Scientist: The target is the bacterial chaperone NapD, with the sequence: MNTFREDQNWYVCSLVVQAKPAKLPQVKADILTIPHAEIHGEKAEEGKLVVTLESDHQLALADLIDKLKEINGVIVVSLISNYLDEK

The starting minibinder is: SPERRIREIQIAPDSNGVQVITLPYEDEGSEVIKIKVGPLHKIEVKVRRDEKGRIHLVIIDESGKEFYKIFPDSDAARTYIISLLKALLMLQ

Co-folded model of the target and the binder:
């Protein structure tokens, strides 16, 4: 369940995370330690994951993306799209 | 599907499985939409509008895992769905 706030902006982005396939289980576990992070799809043989991140502050979202990049086993984090729930 | 009065959320259709999605009805009705995302992924989306106009979205992946979202309106829900579909297509 993600936070909904009627009087505040809500930022969401969708990303493809490329990881070493052998490290994928650990990478998935590390991703899920990030608040509001979700994994929606996977191509395990290529080490690819579809991940979404959410935040009420745009700069906090950038910090979460940086956290993804720092996970041991992550090779590339590709921003696919972002969206803003503007008030 | 029932011929109900609906507030349509338009996604420009293309040949890649992205469809015109009618997410909310104008009443508190709900709809289950099954979406094929390329050859590798299928997802199921349940959509319900509540009395405050918020859109309740349940995304069900192929393993049956459910992800619940609530959006303030249909535009927010559509934007989220488009973003997710684009990302899943990149797995193809």
């Amino acid at each position: 369940m993600n936070t909904f706030r009627e009087d505040q902006n809500w930022y969401v982005c969708s990303l493809v995370v490329q990881a070493k396939p052998a490290k994928l289980p650990q990478v998935k576990a590390d991703i899920l330690t990030i608040p509001h992070a979700e994994i929606h799809g996977e191509k395990a043989e290529e080490g690819k994951l579809v991940v979404t991140l959410e935040s009420d502050h745009q700069l906090a979202l950038a910090d979460l993306i940086d956290k993804l990049k720092e996970i041991n086993g992550v090779i590339v984090v590709s921003l696919i799209s972002n969206y803003l729930d503007e008030k | 599907s029932p011929e109900r009065r609906i507030r349509e959320i338009q996604i420009a259709p293309d040949s890649n499985g992205v469809q015109v999605i009618t997410l909310p009805y104008e009443d508190e009705g709900s709809e289950v939409i099954k979406i094929k995302v390329g050859p590798l992924h299928k997802i199921e989306v349940k959509v319900r509008r509540d009395e405050k106009g918020r859109i309740h979205l349940v995304i069900i992946d192929e393993s049956g895992k459910e992800f619940y979202k609530i959006f303030p309106d249909s535009d927010a829900a559509r934007t989220y769905i488009i973003s997710l579909l684009k990302a899943l297509l990149m797995l193809q």

Every structure and binding outcome here is a computed prediction, not an assay result.

Binder L91, on the second helix, rests against target G41, E42, K48 and V50, and its backbone hydrogen-bonds to K43. Hypothetically, would L91F make binding worse or better?

Colleague: Worse, by prediction, and the variant has no reliable docked position. Phenylalanine is still hydrophobic, so its broad, rigid ring may simply be the wrong shape for this spot.

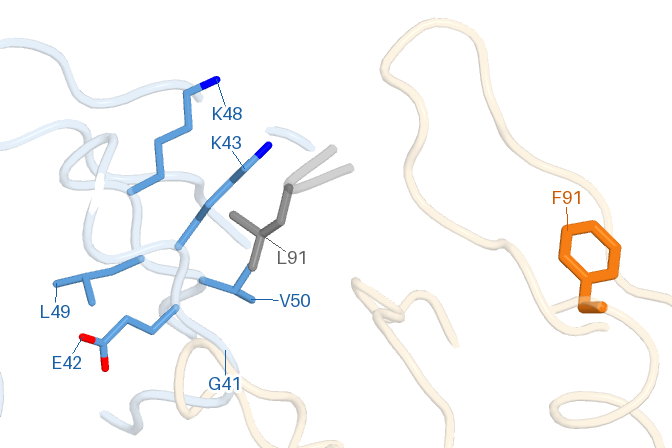
L91F overlaid on the parent pose near target G41, K48 and V50, with the old side chain gray, the new one orange and target residues blue. These views use one predicted model apiece and draw its polar contacts as dashes; a bond that most other predictions lack is treated as absent in the text.

Scientist: P72, in a binder loop, touches target F4 and D85. Does the P72D variant retain less affinity than the parent sequence?

Colleague: Yes, it is predicted to retain less, and its placement is uncertain. Aspartate probably loosens a loop that proline stiffens, while bringing negative charge near target D85.

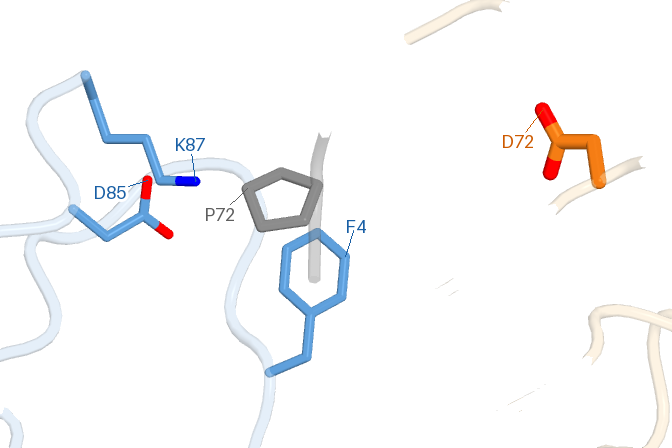
P72D overlaid on the parent pose, with target F4, D85 and K87.

Scientist: Binder L88, on the second helix, leans on target V50. How would you rate L88M for binding?

Colleague: Most likely harmful, as modelled, with no convincing complex. Methionine is similar in size but unbranched and more flexible, so it may sit less firmly against the valine.

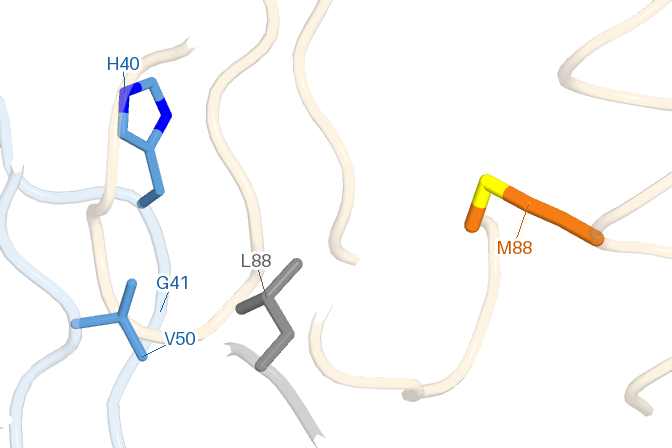
L88M overlaid on the parent pose, with target H40, G41 and V50.

Scientist: Its neighbor A87 nestles against target V50 and I80. Would you estimate that A87F improves, impairs or maintains binding?

Colleague: It is predicted to impair it, leaving the binding mode unresolved. If a lone methyl group already reaches both residues, the helix probably lies too close to the target's strands to admit a ring.

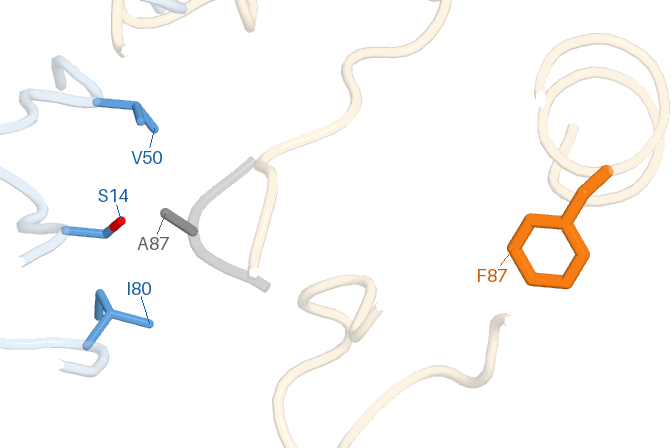
A87F overlaid on the parent pose, with target S14, V50 and I80.

Scientist: Back at binder L91, which contacts target G41, E42, K48 and V50, would L91K make binding worse or better?

Colleague: Worse in the model, which finds no dependable arrangement. Target E42 might seem a partner for lysine, but K43 and K48 are also close, and losing leucine's compact nonpolar surface probably costs packing against V50.

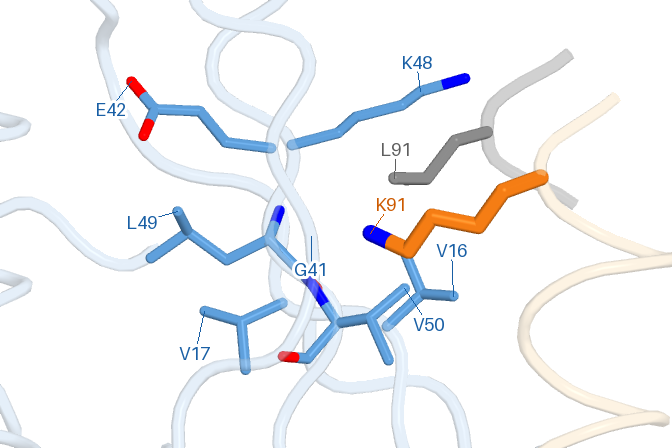
L91K overlaid on the parent pose, with target E42, K48 and V50.

Scientist: Binder Y80, also on the second helix, lies against target V12 and Y83. Does Y80S retain less affinity than the parent sequence?

Colleague: Yes, less is expected, and the docking becomes doubtful. Serine is far too short to replace the ring, so it presumably leaves a gap over V12.

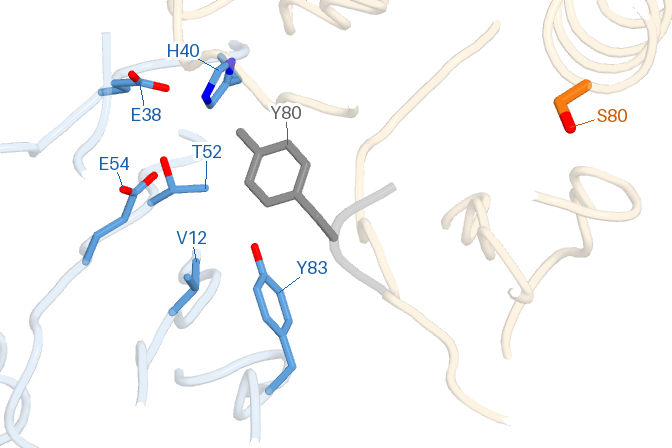
Y80S overlaid on the parent pose, with target V12, T52 and Y83.

Scientist: I70, on the binder's fifth strand, only grazes target F4. How do you rate I70L?

Colleague: Probably harmful to predicted binding, with no trustworthy placement. So faint a contact doesn't explain that. Isoleucine's branching close to the backbone generally suits strands, so the cost may lie within the binder's fold.

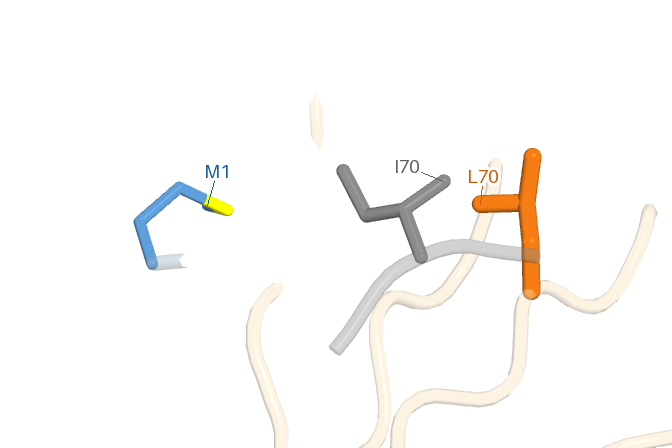
I70L overlaid on the parent pose, with target M1.

Scientist: Take binder Y80 again, with its ring against target V12 and Y83. Does Y80E improve, impair or maintain binding?

Colleague: It likely impairs it, and the computed pose is too uncertain to read contacts from. Glutamate reaches farther than serine, but it too lacks the broad ring, and it brings charge to a nonpolar contact.

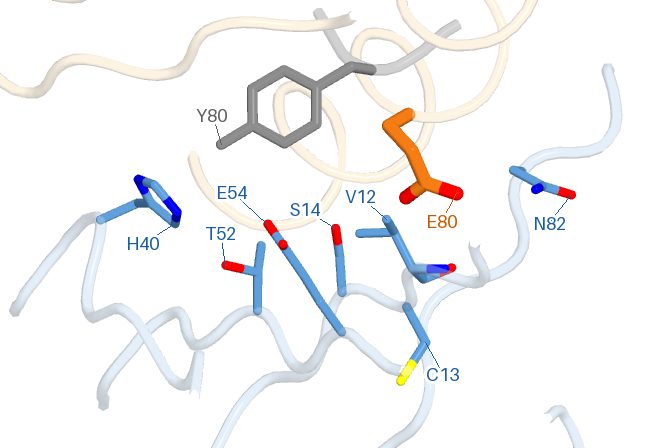
Y80E with target V12, H40, T52 and E54.

Scientist: Would Y80D, in place of that same ring on target V12 and Y83, be worse or better?

Colleague: Worse, according to the prediction, again without a settled complex. Target E38 and E54 are nearby and may repel an acid, but neutral serine also loses ground, so the missing ring is the likelier common cause.

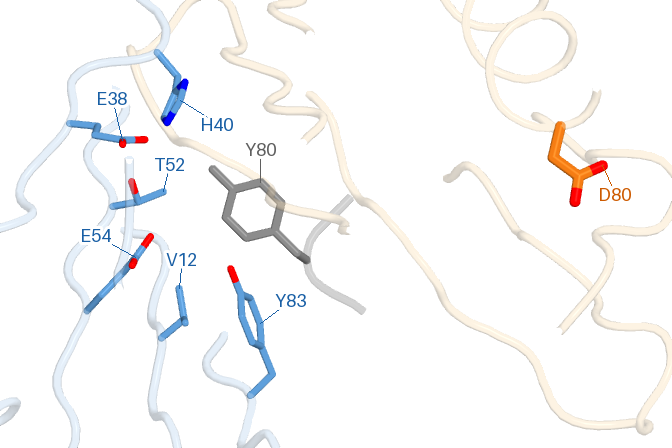
Y80D overlaid on the parent pose, with target V12, E38, E54 and Y83.

Scientist: K69, on the binder's fifth strand, touches target N2 and forms salt bridges with E38 and E54. Does K69I retain less affinity?

Colleague: Yes, the modelled affinity falls and no clear pose emerges. Isoleucine cannot form either salt bridge, which probably leaves the two glutamates facing a greasy side chain with nothing to offset their charge.

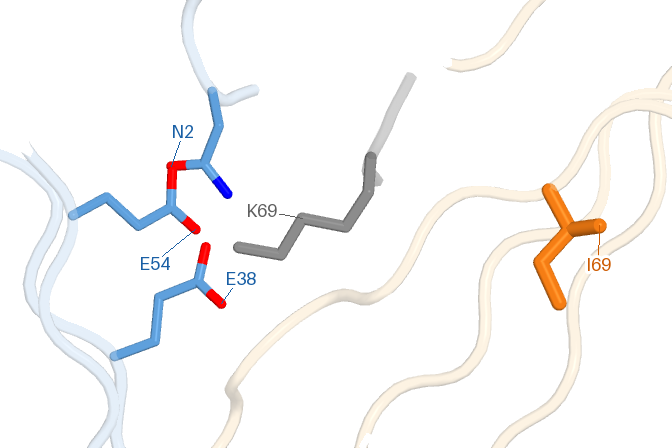
K69I overlaid on the parent pose, with target N2, E38 and E54.

Scientist: How would you rate A87L, where the binder's alanine meets target V50 and I80?

Colleague: Most likely harmful, with little confidence in the predicted docking. Leucine suits those neighbors chemically, but like phenylalanine it probably takes more room than there is.

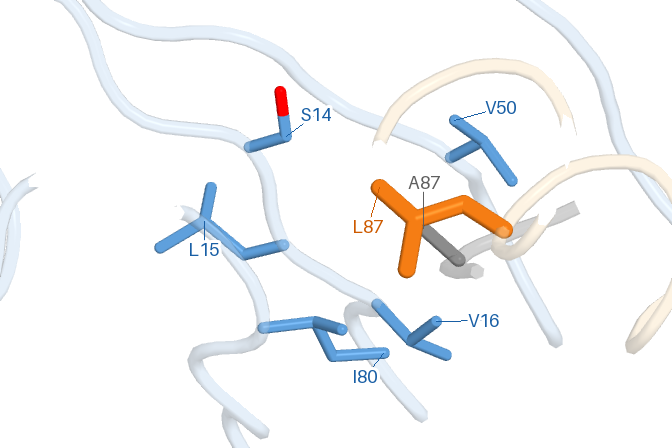
A87L with target S14, V16, V50 and I80.

Scientist: And A87E, at the same contact with target V50 and I80: does it improve, impair or maintain binding?

Colleague: It is expected to impair it, and the binder finds no definite seat. Burying a charge between nonpolar residues is costly, although all three replacements are larger than alanine, so crowding could explain them all.

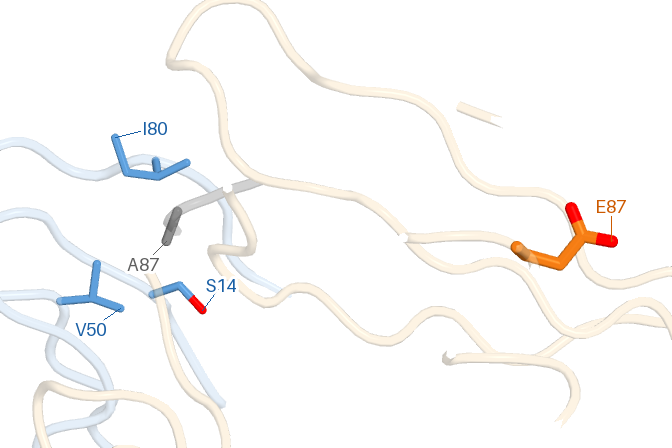
A87E overlaid on the parent pose, with target S14, V50 and I80.

Scientist: Binder L91 has target K48 among its contacts and a backbone bond to K43. Would L91E be worse or better?

Colleague: Worse, as computed, and no credible pose shows it pairing with either lysine. With both charges and an aromatic ring disfavored, the site seems to need leucine's shape as well as its hydrophobicity.

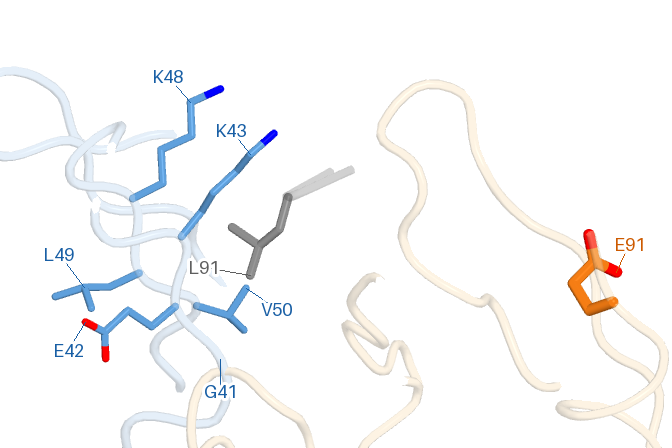
L91E overlaid on the parent pose, with target E42, K43, K48 and V50.

Scientist: Binder K69 bridges target E38 and E54. Does K69R retain less affinity than the parent sequence?

Colleague: Yes, it is predicted to hold less, and its orientation is unclear. Arginine keeps the positive charge, so charge alone is apparently insufficient. Its wide, flat tip may fit between the glutamates less well than lysine's small amine.

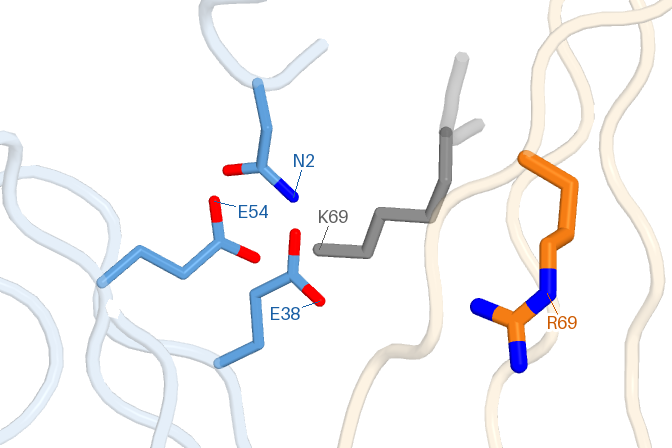
K69R overlaid on the parent pose, with target N2, E38 and E54.

Scientist: Binder S83, on the second helix, hydrogen-bonds to target S14 and S81. How do you rate S83I?

Colleague: Most likely beneficial, with a large predicted gain, so this variant becomes the parent sequence. The isoleucine packs against target C13, S14, S81, N82 and Y83, and there is a backbone hydrogen bond with S14. Elsewhere, binder I70 gains a backbone-to-backbone bond with target F4, binder Y80 reaches target W10, and binder P72 loses touch with target D85.

Serines on a target can make it look as though a polar partner is needed. Here, filling the space over the strands appears to be worth more than the hydroxyl's bonds, which water can also supply, and it may seat the whole binder more snugly.

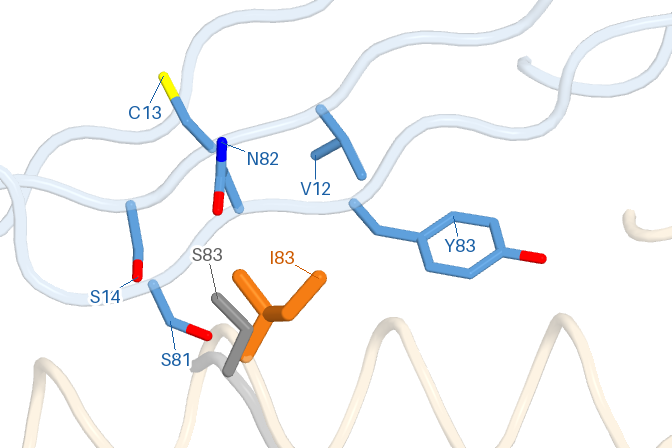
S83I with target C13, S14, S81, N82 and Y83.

Scientist: Y25, in a binder loop, has no lasting contact with the target. Does adding Y25K improve, impair or maintain binding?

Colleague: It likely improves it in the model, so it joins S83I in the parent sequence. The lysine makes no consistent contact either, so the contacts don't explain the gain. An effect on the loop's shape or the binder's overall charge is possible.

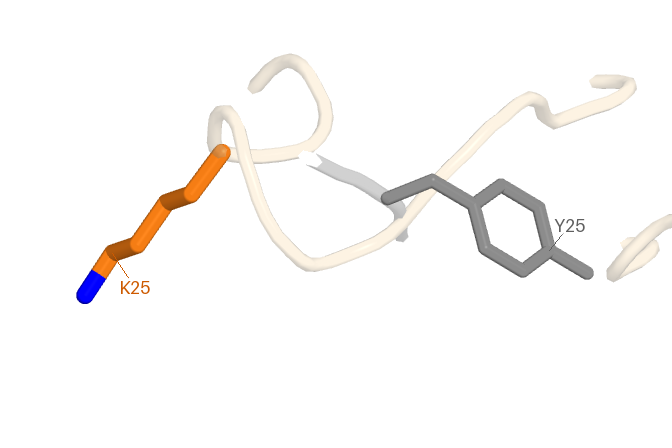
Y25K with the old binder overlaid on the new pose and no target residue close enough to draw.

Scientist: Binder Y80 now rests on target W10 and V12. Hypothetically, would Y80F be worse or better?

Colleague: Neither, since predicted binding is about the same, and the parent sequence keeps tyrosine. Phenylalanine preserves both contacts and also touches target T52. Set beside the serine, glutamate and aspartate variants of the starting sequence, this suggests that the ring matters and its hydroxyl is dispensable.

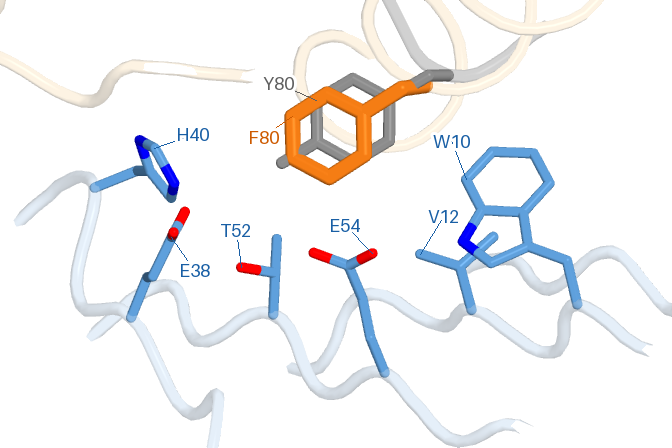
Y80F with target W10, V12 and T52.

Scientist: Binder M90, on the second helix, lies against target V16 and I80. Does M90E retain less affinity than the parent sequence?

Colleague: No, it is expected to retain about the same, and the substitution isn't carried forward. Glutamate touches the same two residues. Plausibly its carbon stem does the packing while its charged end stays in water.

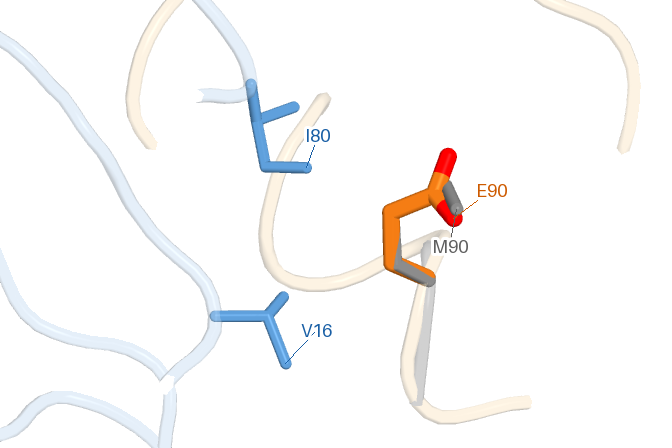
M90E with target V16 and I80.

Scientist: Which design comes out best overall?

Colleague: The one carrying S83I and Y25K, which has a confidently modelled interface and far better predicted binding than the start. Its sequence is: SPERRIREIQIAPDSNGVQVITLPKEDEGSEVIKIKVGPLHKIEVKVRRDEKGRIHLVIIDESGKEFYKIFPDSDAARTYIIILLKALLMLQ

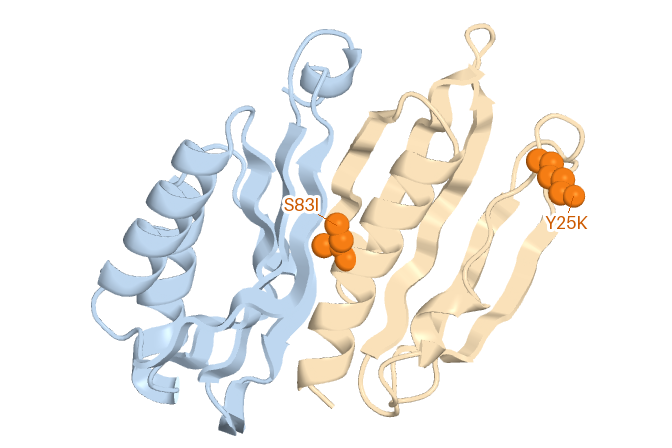
The final complex, with the target pale blue, the binder pale orange and the side chains that differ from the start as orange spheres.

Scientist: So what does NapD want from a binder?

Colleague: The predictions favor a helix packed closely across its strands. On the binder, that means isoleucine at 83 over target S14, S81 and Y83, an aromatic ring at 80 against target W10 and V12, and a small alanine at 87 against target V50 and I80. Leucines suit 88 and 91, both meeting target V50. Beside the helix, lysine at 69 pairs with target E38 and E54. Binder position 90 accepts methionine or glutamate, and lysine is preferred to tyrosine at 25, away from the interface.

The predictions argue against bulk at 87, small or acidic residues at 80, and a charge or ring at 91. They also disfavor P72D and even the mild substitutions K69R, I70L and L88M. All those losses arise in the starting sequence, whose modelled interface may be easily upset, so the safest reading is to keep these side chains and fill the space at 83.